The binder, an antibody Fv, covered a helix and the following loop of an EthD family reductase from Actinomycetes. This surface was largely hydrophobic, with an arginine and a glutamate side by side on the helix.

Target sequence: MSKHVLLVFTDPQPGREEEFNAWYDEVHLPDVLGVPGYTAAQRFVARTGLHDEVPEHRYVAVYEIDEEDLPTALSNLREGLARAELSGAMAPALVTYGYTAVADRMTAAEARSVRERNR

Starting design: VH: EVQLVQSGAEVKKPGASVKVSCKASGYLFAFYAIHWVRQAPGQGLEWIGGIFPGYGKTYYRRKFQGRVTMTADTSTSTVYMELSSLRSEDTAVYYCARTKFWLFPDYNLPGYWGQGTLVTVSS VL: DVQVTQSPSSLSASVGDRVTITCRSSQSLLSENGFTYLSWYLHKPGKAPQLLIYDADKLESGVPDRFSGSGSGTDFTLTISSLQPEDFATYYCLQTVERPLTFGQGTKVEIK

Here is the predicted structure of the unmutated complex.
């Protein structure tokens, strides 16, 4: 099994942000996490970046995936969401990106150990 | 239940236009594409084009470019296909079809079909 | 444009026969995301087309398991393991890897 992430960028319909967030957090995220290989998720709201960049989408959902490969995870998602409850509070134009981990997750404690060895 | 209900049969003269409607129900209209496919007598299925109602994008097969217009009315969940400058070879049954999936690249795959609309073009 | 070609154009068969229809694509229908953009439809006069198989080998919900699809890349096969009276129809393959969407010319399955 390998680790991957799926980044899903979305917007609420104008004036329906509360409804959008309620559906996403209470219905959609749980539905996705019921799909084989999807192990955790967290949502983030857009903020200004280091160079005052303004994101094109107001929200991103980051899905953690533990699966043989990303194509398998995408196939599972397509099938698992075929009958899922959608919300009209979400704008239908969305953007997704998939990434595969190149290394294990590193914690601050692990990083300190690495820095001490490099001395 | 996903349903696509099309308008009734039409008889037209050469040079006229026809506008066929496809009323969708049972799903969030804006999230799925609608394709139009026709079958002339004795012929196979032919894709005409498609529309994504949520962002109003249309795609037409090149042979129909300039003669076909597809529109959507989100308030009534209805897609329209208008074909102009009709010829006898445009006599066909016209189908609308919704895609099976809303997510990922297989959003071109027709999954649910309307009942068809016979358009007859004759003198 | 991607072309798909079916064989045969027609066939005669009896109830209980095994039927095989082939579809050949002018280019690969396999994508980097692992999907194969080939589907099979059944069409009877006076009825809407019916999706049978998608993704080359996945059976649509409610379709009997006597229908199966196989193949990858450019060469695909629809198989009906034991033909039933309701299976006399015209069958189409469809590629959806790119626009324009293109159907095969059809295979008419007739009663012998």
């Amino acid at each position: 099994m390998s680790k991957h992430v799926l980044l899903v960028f979305t917007d609420p319909q104008p004036g329906r942000e509360e409804e959008f967030n309620a559906w996403y957090d209470e219905v959609h995220l749980p539905d996705v996490l019921g799909v084989p290989g999807y192990t955790a998720a967290q949502r983030f709201v857009a903020r200004t970046g280091l160079h005052d960049e303004v994101p094109e989408h107001r929200y991103v959902a980051v899905y953690e995936i533990d699966e043989e490969d990303l194509p398998t995870a995408l196939s599972n998602l397509r099938e698992g969401l075929a009958r899922a409850e959608l919300s009209g509070a979400m704008a239908p134009a969305l953007v997704t990106y998939g990434y595969t981990a190149v290394a294990d997750r590193m914690t601050a404690a692990e990083a300190r150990s690495v820095r001490e060895r490099n001395r | 239940e996903v349903q696509l209900v099309q308008s009734g049969a039409e008889v037209k003269k050469p040079g006229a236009s026809v506008k066929v409607s496809c009323k969708a129900s049972g799903y969030l209209f804006a999230f799925y594409a609608i394709h139009w496919v026709r079958q002339a007598p004795g012929q196979g299925l032919e894709w005409i084009g498609g529309i994504f109602p949520g962002y109003g994008k249309t795609y037409y097969r090149r042979k129909f470019q300039g003669r076909v217009t597809m529109t959507a009315d989100t308030s009534t969940s209805t897609v329209y296909m208008e074909l102009s400058s009709l010829r006898s070879e445009d006599t066909a049954v016209y189908y609308c079809a919704r895609t099976k999936f809303w997510l990922f690249p297989d959003y071109n795959l027709p999954g649910y079909w309307g009942q068809g609309t016979l358009v007859t073009v004759s003198s | 444009d991607v072309q798909v070609t079916q064989s045969p154009s027609s066939l005669s068969a009896s109830v209980g026969d095994r039927v095989t229809i082939t579809c050949r694509s002018s280019q690969s229908l396999l994508s980097e995301n692992g999907f194969t953009y080939l589907s099979w439809y059944l069409h009877k006069p006076g009825k809407a087309p019916q999706l049978l198989i998608y993704d080359a080998d996945k059976l649509e919900s409610g379709v009997p398991d006597r229908f199966s699809g196989s193949g990858s890349g450019t060469d695909f096969t629809l198989t009906i393991s034991s033909l039933q009276p309701e299976d006399f129809a015209t069958y189409y393959c469809l590629q959806t890897v790119e626009r324009p969407l293109t159907f095969g010319q059809g295979t008419k399955v007739e009663i012998k």

All structures and outcomes here came from computed models of the complex, not from measurements. Numbering is sequential along each chain; HC and LC mark the antibody's heavy and light chains, and unmarked numbered residues belong to the target. Each design was made from and compared with the reference, the best design so far.

The first design changed HC Tyr55, which lay against Ala93 from CDR-H2, to Arg. Predicted binding was about the same, and the reference stayed. The arginine only grazed Pro92, Ala93 and Leu94, suggesting that the tyrosine's packing had contributed little.

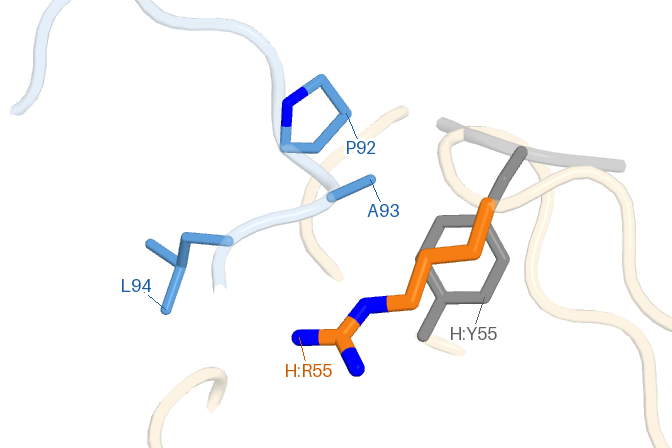
HC Tyr55 to Arg near Pro92, Ala93 and Leu94, with the old side chain gray, the new one orange and target residues blue. The close-ups each come from a single predicted structure, whose polar contacts are dashed; a bond that most other predictions lack is treated as absent in the text.

Next came HC Leu28 to Ile, HC Phe104 to Ile and LC Lys58 to Glu. The leucine had covered Leu86 through Gly88, the phenylalanine had touched Leu77 and Arg78, and the lysine had sat near the like charge of Arg78. The design scored below the reference. HC Ile28 kept its contacts, but HC Ile104 made no lasting ones and LC Glu58 lay near Glu79. Lost packing or the new repulsion could have been responsible.

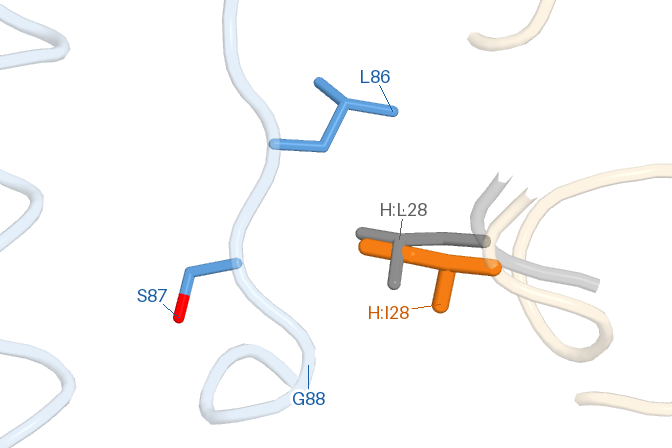
HC Leu28 to Ile beside Leu86, Ser87 and Gly88.

LC Tyr54, a framework residue that lay against Glu79 and hydrogen-bonded to it, became His. The prediction was level with the reference, which was retained. Histidine kept the bond without the packing, so a smaller polar ring seemed sufficient.

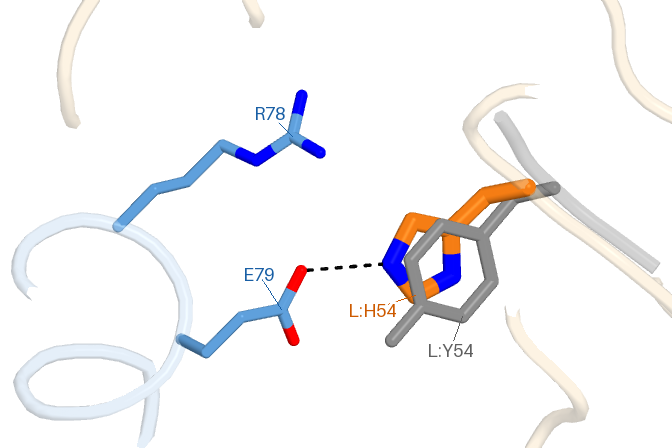
LC Tyr54 to His near Arg78 and Glu79.

HC Tyr32 to Ile altered a CDR-H1 residue that only brushed Leu86. This design came out behind in the prediction. Isoleucine made no steady contact, while HC Trp102 lost Met90 and CDR-H3 gained contacts with Glu79 and Leu81. The ring may have helped position that neighboring loop.

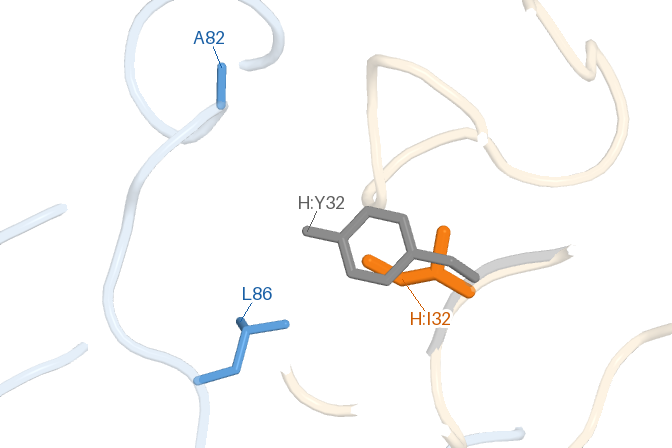
HC Tyr32 to Ile near Ala82 and Leu86.

HC Phe31 to Met, HC Phe104 to Leu and LC Phe35 to Ser were combined. The first ring had touched Leu86, Met90 and Pro92, the second Leu77 and Arg78, and the third Ser75 and Arg78. Predicted binding was far weaker. Methionine kept only Pro92, leucine lost steady contact, and serine hydrogen-bonded to Arg78. One polar bond probably could not replace so much aromatic packing.

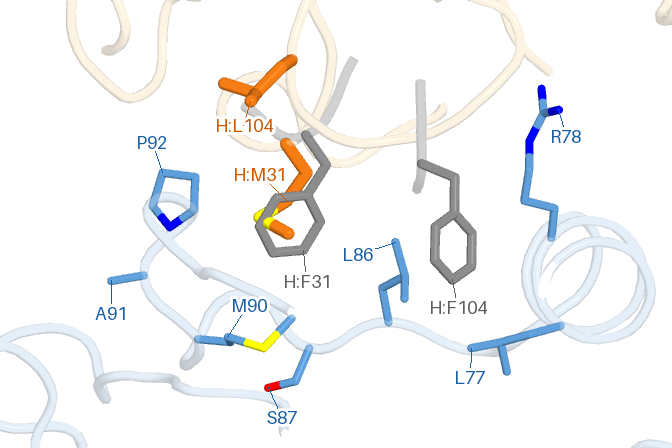
HC Phe31 to Met and HC Phe104 to Leu, with Leu77, Arg78, Leu86, Met90 and Pro92.

Another design joined HC Gly54 to Val, HC Asp106 to Gln and LC Asp55 to Trp. The glycine had grazed Pro92, HC Asp106 had no steady target partner, and LC Asp55 had formed a salt bridge with Arg78. It scored far below the reference. The antibody could not be placed reliably, so the missing salt bridge was only a plausible cause.

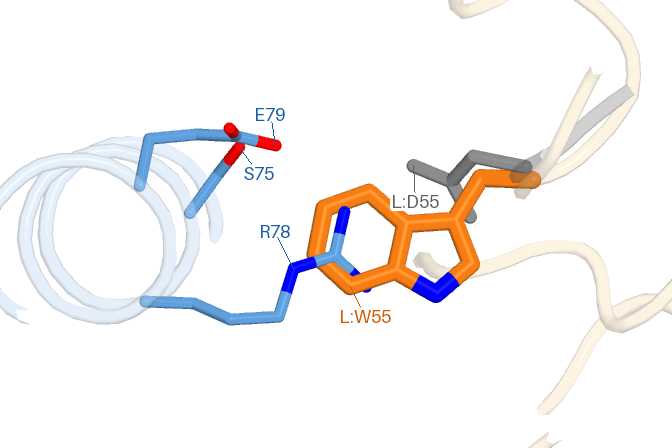
LC Asp55 to Trp, overlaid on the reference pose near Ser75, Arg78 and Glu79.

HC Phe31 to Val and LC Asp55 to Tyr replaced the ring over Leu86, Met90 and Pro92 and the acid paired with Arg78. The pair was predicted to bind far worse. No trustworthy binding arrangement emerged, perhaps because both the loop and the helix lost an anchor.

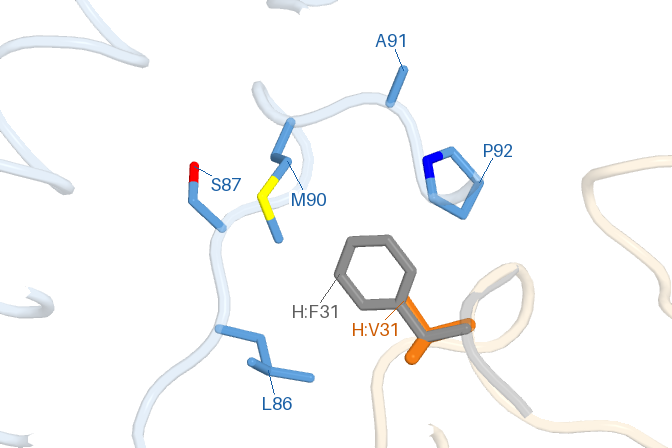
HC Phe31 to Val, overlaid on the reference pose near Leu86, Met90 and Pro92.

HC Tyr107 to Asp came with LC Asn33 to Phe. The CDR-H3 tyrosine had made no lasting target contact, and the CDR-L1 asparagine had skimmed Pro71 and Leu74. The design scored above the reference and replaced it. HC Asp107 formed a salt bridge with Arg78, LC Phe33 settled against Leu74, and CDR-H3 gained contacts with Glu79 and Leu81. Charge pairing and added packing could each have helped.

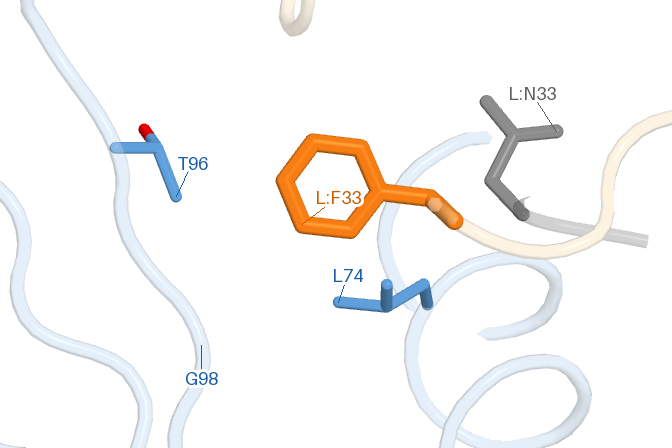
LC Asn33 to Phe near Leu74, Thr96 and Gly98.

LC Phe33, resting on Leu74, was then changed to Met. Predicted binding was stronger, making this the reference. Methionine only brushed Pro71 and Leu74, so the contacts did not explain the gain.

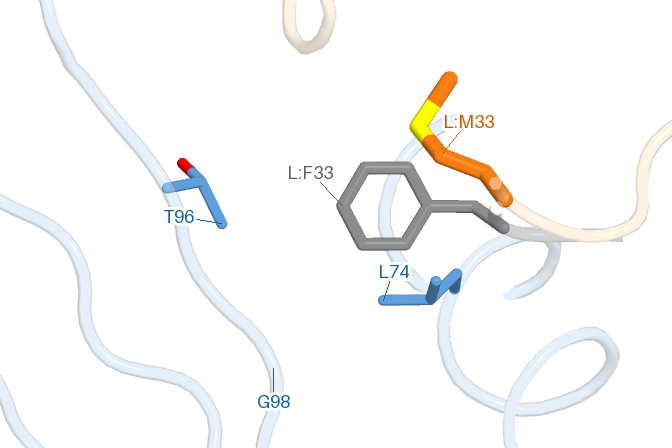
LC Phe33 to Met near Leu74, Thr96 and Gly98.

In CDR-L2, LC Asp55 to Trp and LC Lys58 to Leu replaced the residues bonded to Arg78 and Ser75, respectively. The substitutions were predicted to destabilize the complex greatly. Tryptophan lay against Arg78, leucine grazed Glu79, and CDR-H3 lost contacts with Glu79 and Leu81. Nonpolar side chains seemed a poor exchange for those polar bonds.

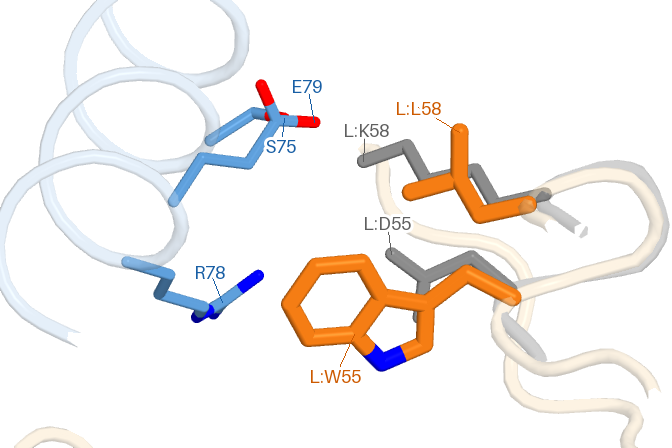
LC Asp55 to Trp and LC Lys58 to Leu beside Ser75, Arg78 and Glu79.

HC Tyr32, now lightly touching Ala82, became Phe. The design scored about even and was not kept. The ring skimmed Ala82 and Leu86. Given the earlier isoleucine result, the ring appeared to matter more than its hydroxyl.

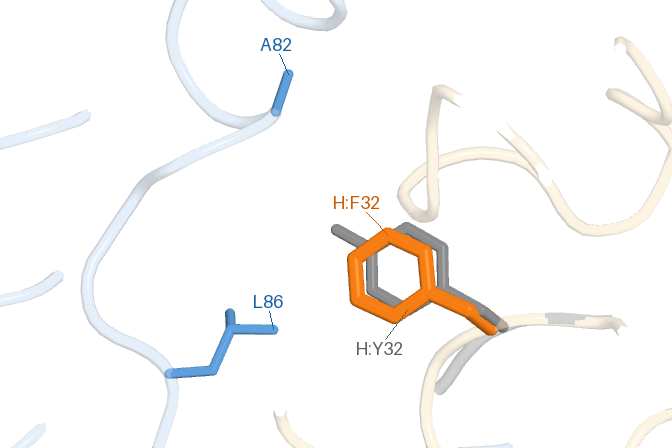
HC Tyr32 to Phe near Ala82 and Leu86.

HC Leu103 to Gly and LC Asp55 to Gln changed a residue nestled against Leu77 and Leu81 and a salt-bridge partner of Arg78. This design came out far behind in the prediction. Glycine merely grazed Leu94, glutamine hydrogen-bonded to Arg78, and LC Lys58 lost its bond to Ser75. Losing hydrophobic bulk, negative charge or both probably accounted for the drop.

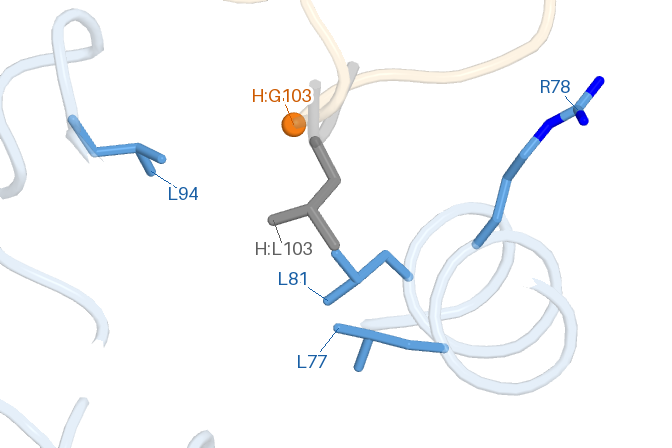
HC Leu103 to Gly among Leu77, Arg78, Leu81 and Leu94.

HC Phe101, lying across Arg78, Glu79 and Ala82, was changed to His. Predicted binding was much weaker. Histidine stayed against Arg78 and bonded to its backbone but lost the other contacts, while HC Trp102 and HC Leu103 lost their hold on Leu81. The larger, nonpolar ring likely helped seat CDR-H3 on the helix.

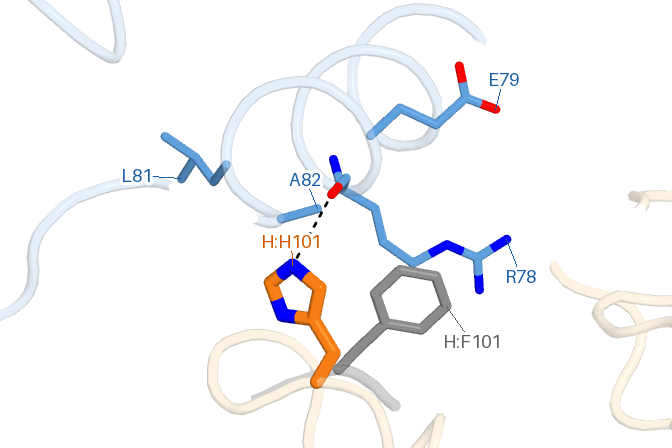
HC Phe101 to His beside Arg78, Glu79, Leu81 and Ala82.

HC Tyr55 to Arg returned alongside HC Pro110 to Leu and LC Thr96 to Ser. Only the tyrosine had steadily touched the target, at Ala93. The design came out ahead in the prediction and became the reference. Arginine kept that contact and hydrogen-bonded to the backbone of Pro92 and Leu94; the other two still made no steady contact. Because arginine alone had been neutral earlier, any benefit may have depended on the accompanying or intervening substitutions.

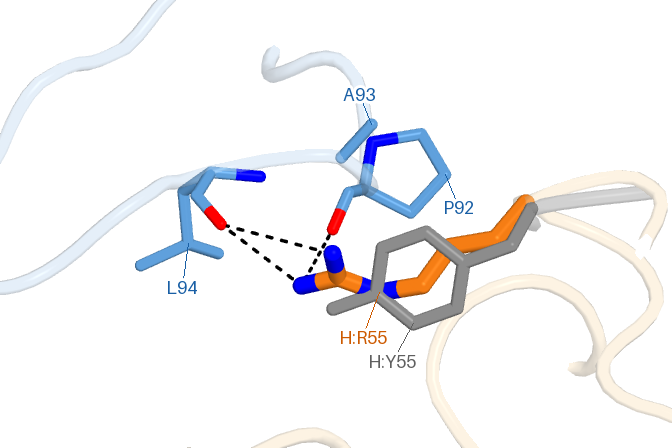
HC Tyr55 to Arg beside Pro92, Ala93 and Leu94.

HC Leu28 to Ile was paired with HC Phe104 to Tyr. The leucine had touched Leu86 and Ser87, and the ring Leu74 and Arg78. Predicted binding hardly changed, and the reference stood. Both kept their packing, which probably explained the tolerance, and the tyrosine's added bond to the Leu74 backbone brought no evident gain.

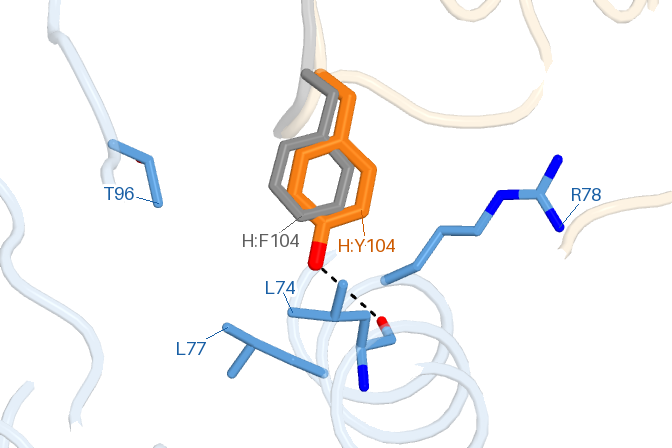
HC Phe104 to Tyr near Leu74, Leu77, Arg78 and Thr96.

HC Phe31 to Tyr and HC Arg55 to Tyr altered the ring on Leu86, Met90 and Pro92 and the arginine bonded to the loop backbone. This design was predicted to bind worse. HC Tyr31 traded Pro92 for a backbone bond to Ser87, and HC Tyr55 kept only Ala93. Either change could have loosened the hold on the loop.

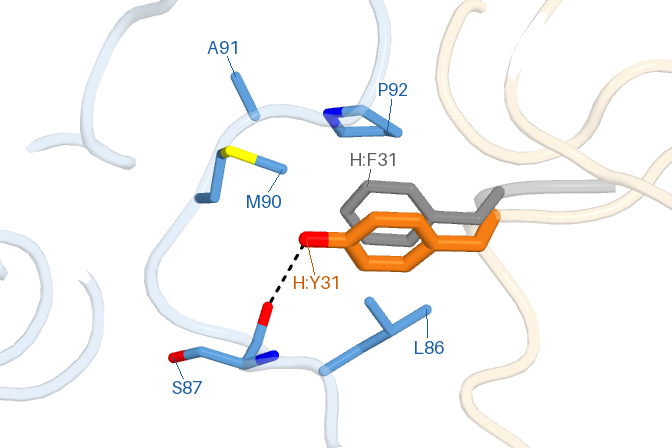
HC Phe31 to Tyr near Leu86, Ser87, Met90 and Pro92.

HC Phe101 to Tyr was tried with LC Met33 to Asn. The ring had spanned Arg78, Glu79 and Ala82, and the methionine had brushed Pro71 and Leu74. The design scored below the reference. Those contacts persisted and the tyrosine hydrogen-bonded to Glu79, but LC Tyr54 lost its packing there. The contacts did not reveal which substitution was costly.

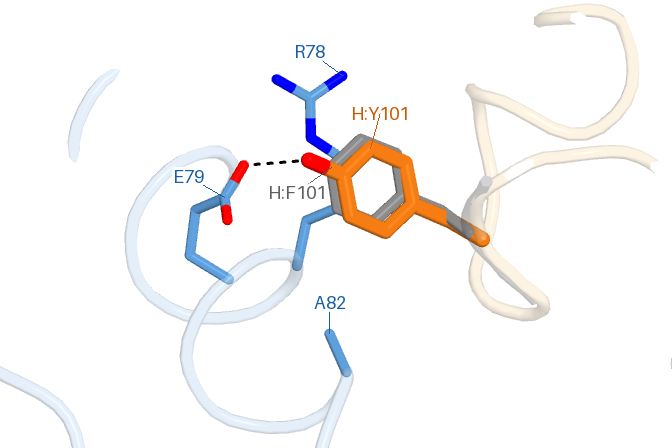
HC Phe101 to Tyr beside Arg78, Glu79 and Ala82.

The best design overall carried HC Tyr55 to Arg, HC Tyr107 to Asp, HC Pro110 to Leu, LC Asn33 to Met and LC Thr96 to Ser. Its interface was confidently modelled, and it was predicted to bind far better than the start.

Final design: VH: EVQLVQSGAEVKKPGASVKVSCKASGYLFAFYAIHWVRQAPGQGLEWIGGIFPGRGKTYYRRKFQGRVTMTADTSTSTVYMELSSLRSEDTAVYYCARTKFWLFPDDNLLGYWGQGTLVTVSS VL: DVQVTQSPSSLSASVGDRVTITCRSSQSLLSEMGFTYLSWYLHKPGKAPQLLIYDADKLESGVPDRFSGSGSGTDFTLTISSLQPEDFATYYCLQSVERPLTFGQGTKVEIK

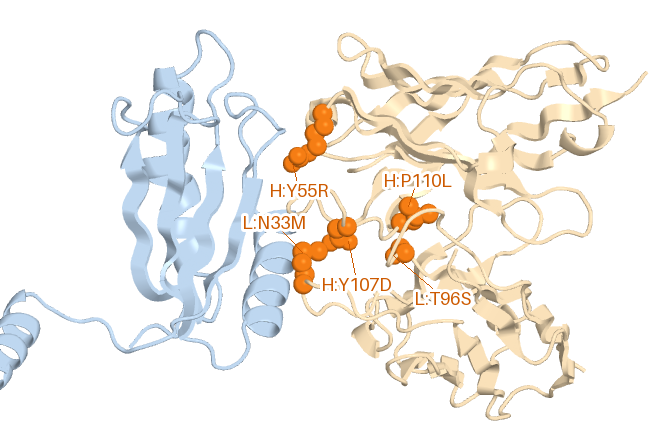
The final complex, with the target pale blue, the binder pale orange and side chains differing from the start as orange spheres.

The predictions favored a hydrophobic CDR-H3, with HC Phe101, HC Trp102, HC Leu103 and an aromatic ring at HC position 104 covering the helix and loop, flanked by HC Phe31 and LC Phe35. They also favored acids facing Arg78, at LC Asp55 and HC Asp107, and a hydrogen-bonding ring facing Glu79 at LC position 54. HC Arg55 suited the loop backbone in the final context, and Met was preferred to Phe at LC position 33.

The predictions argued against His at HC position 101 and against removing the ring at HC position 32. They also disfavored shrinking the other central hydrophobic residues or replacing LC Asp55, although that evidence came only from combined substitutions. A new hydrogen bond generally did not make up for lost packing or a lost salt bridge.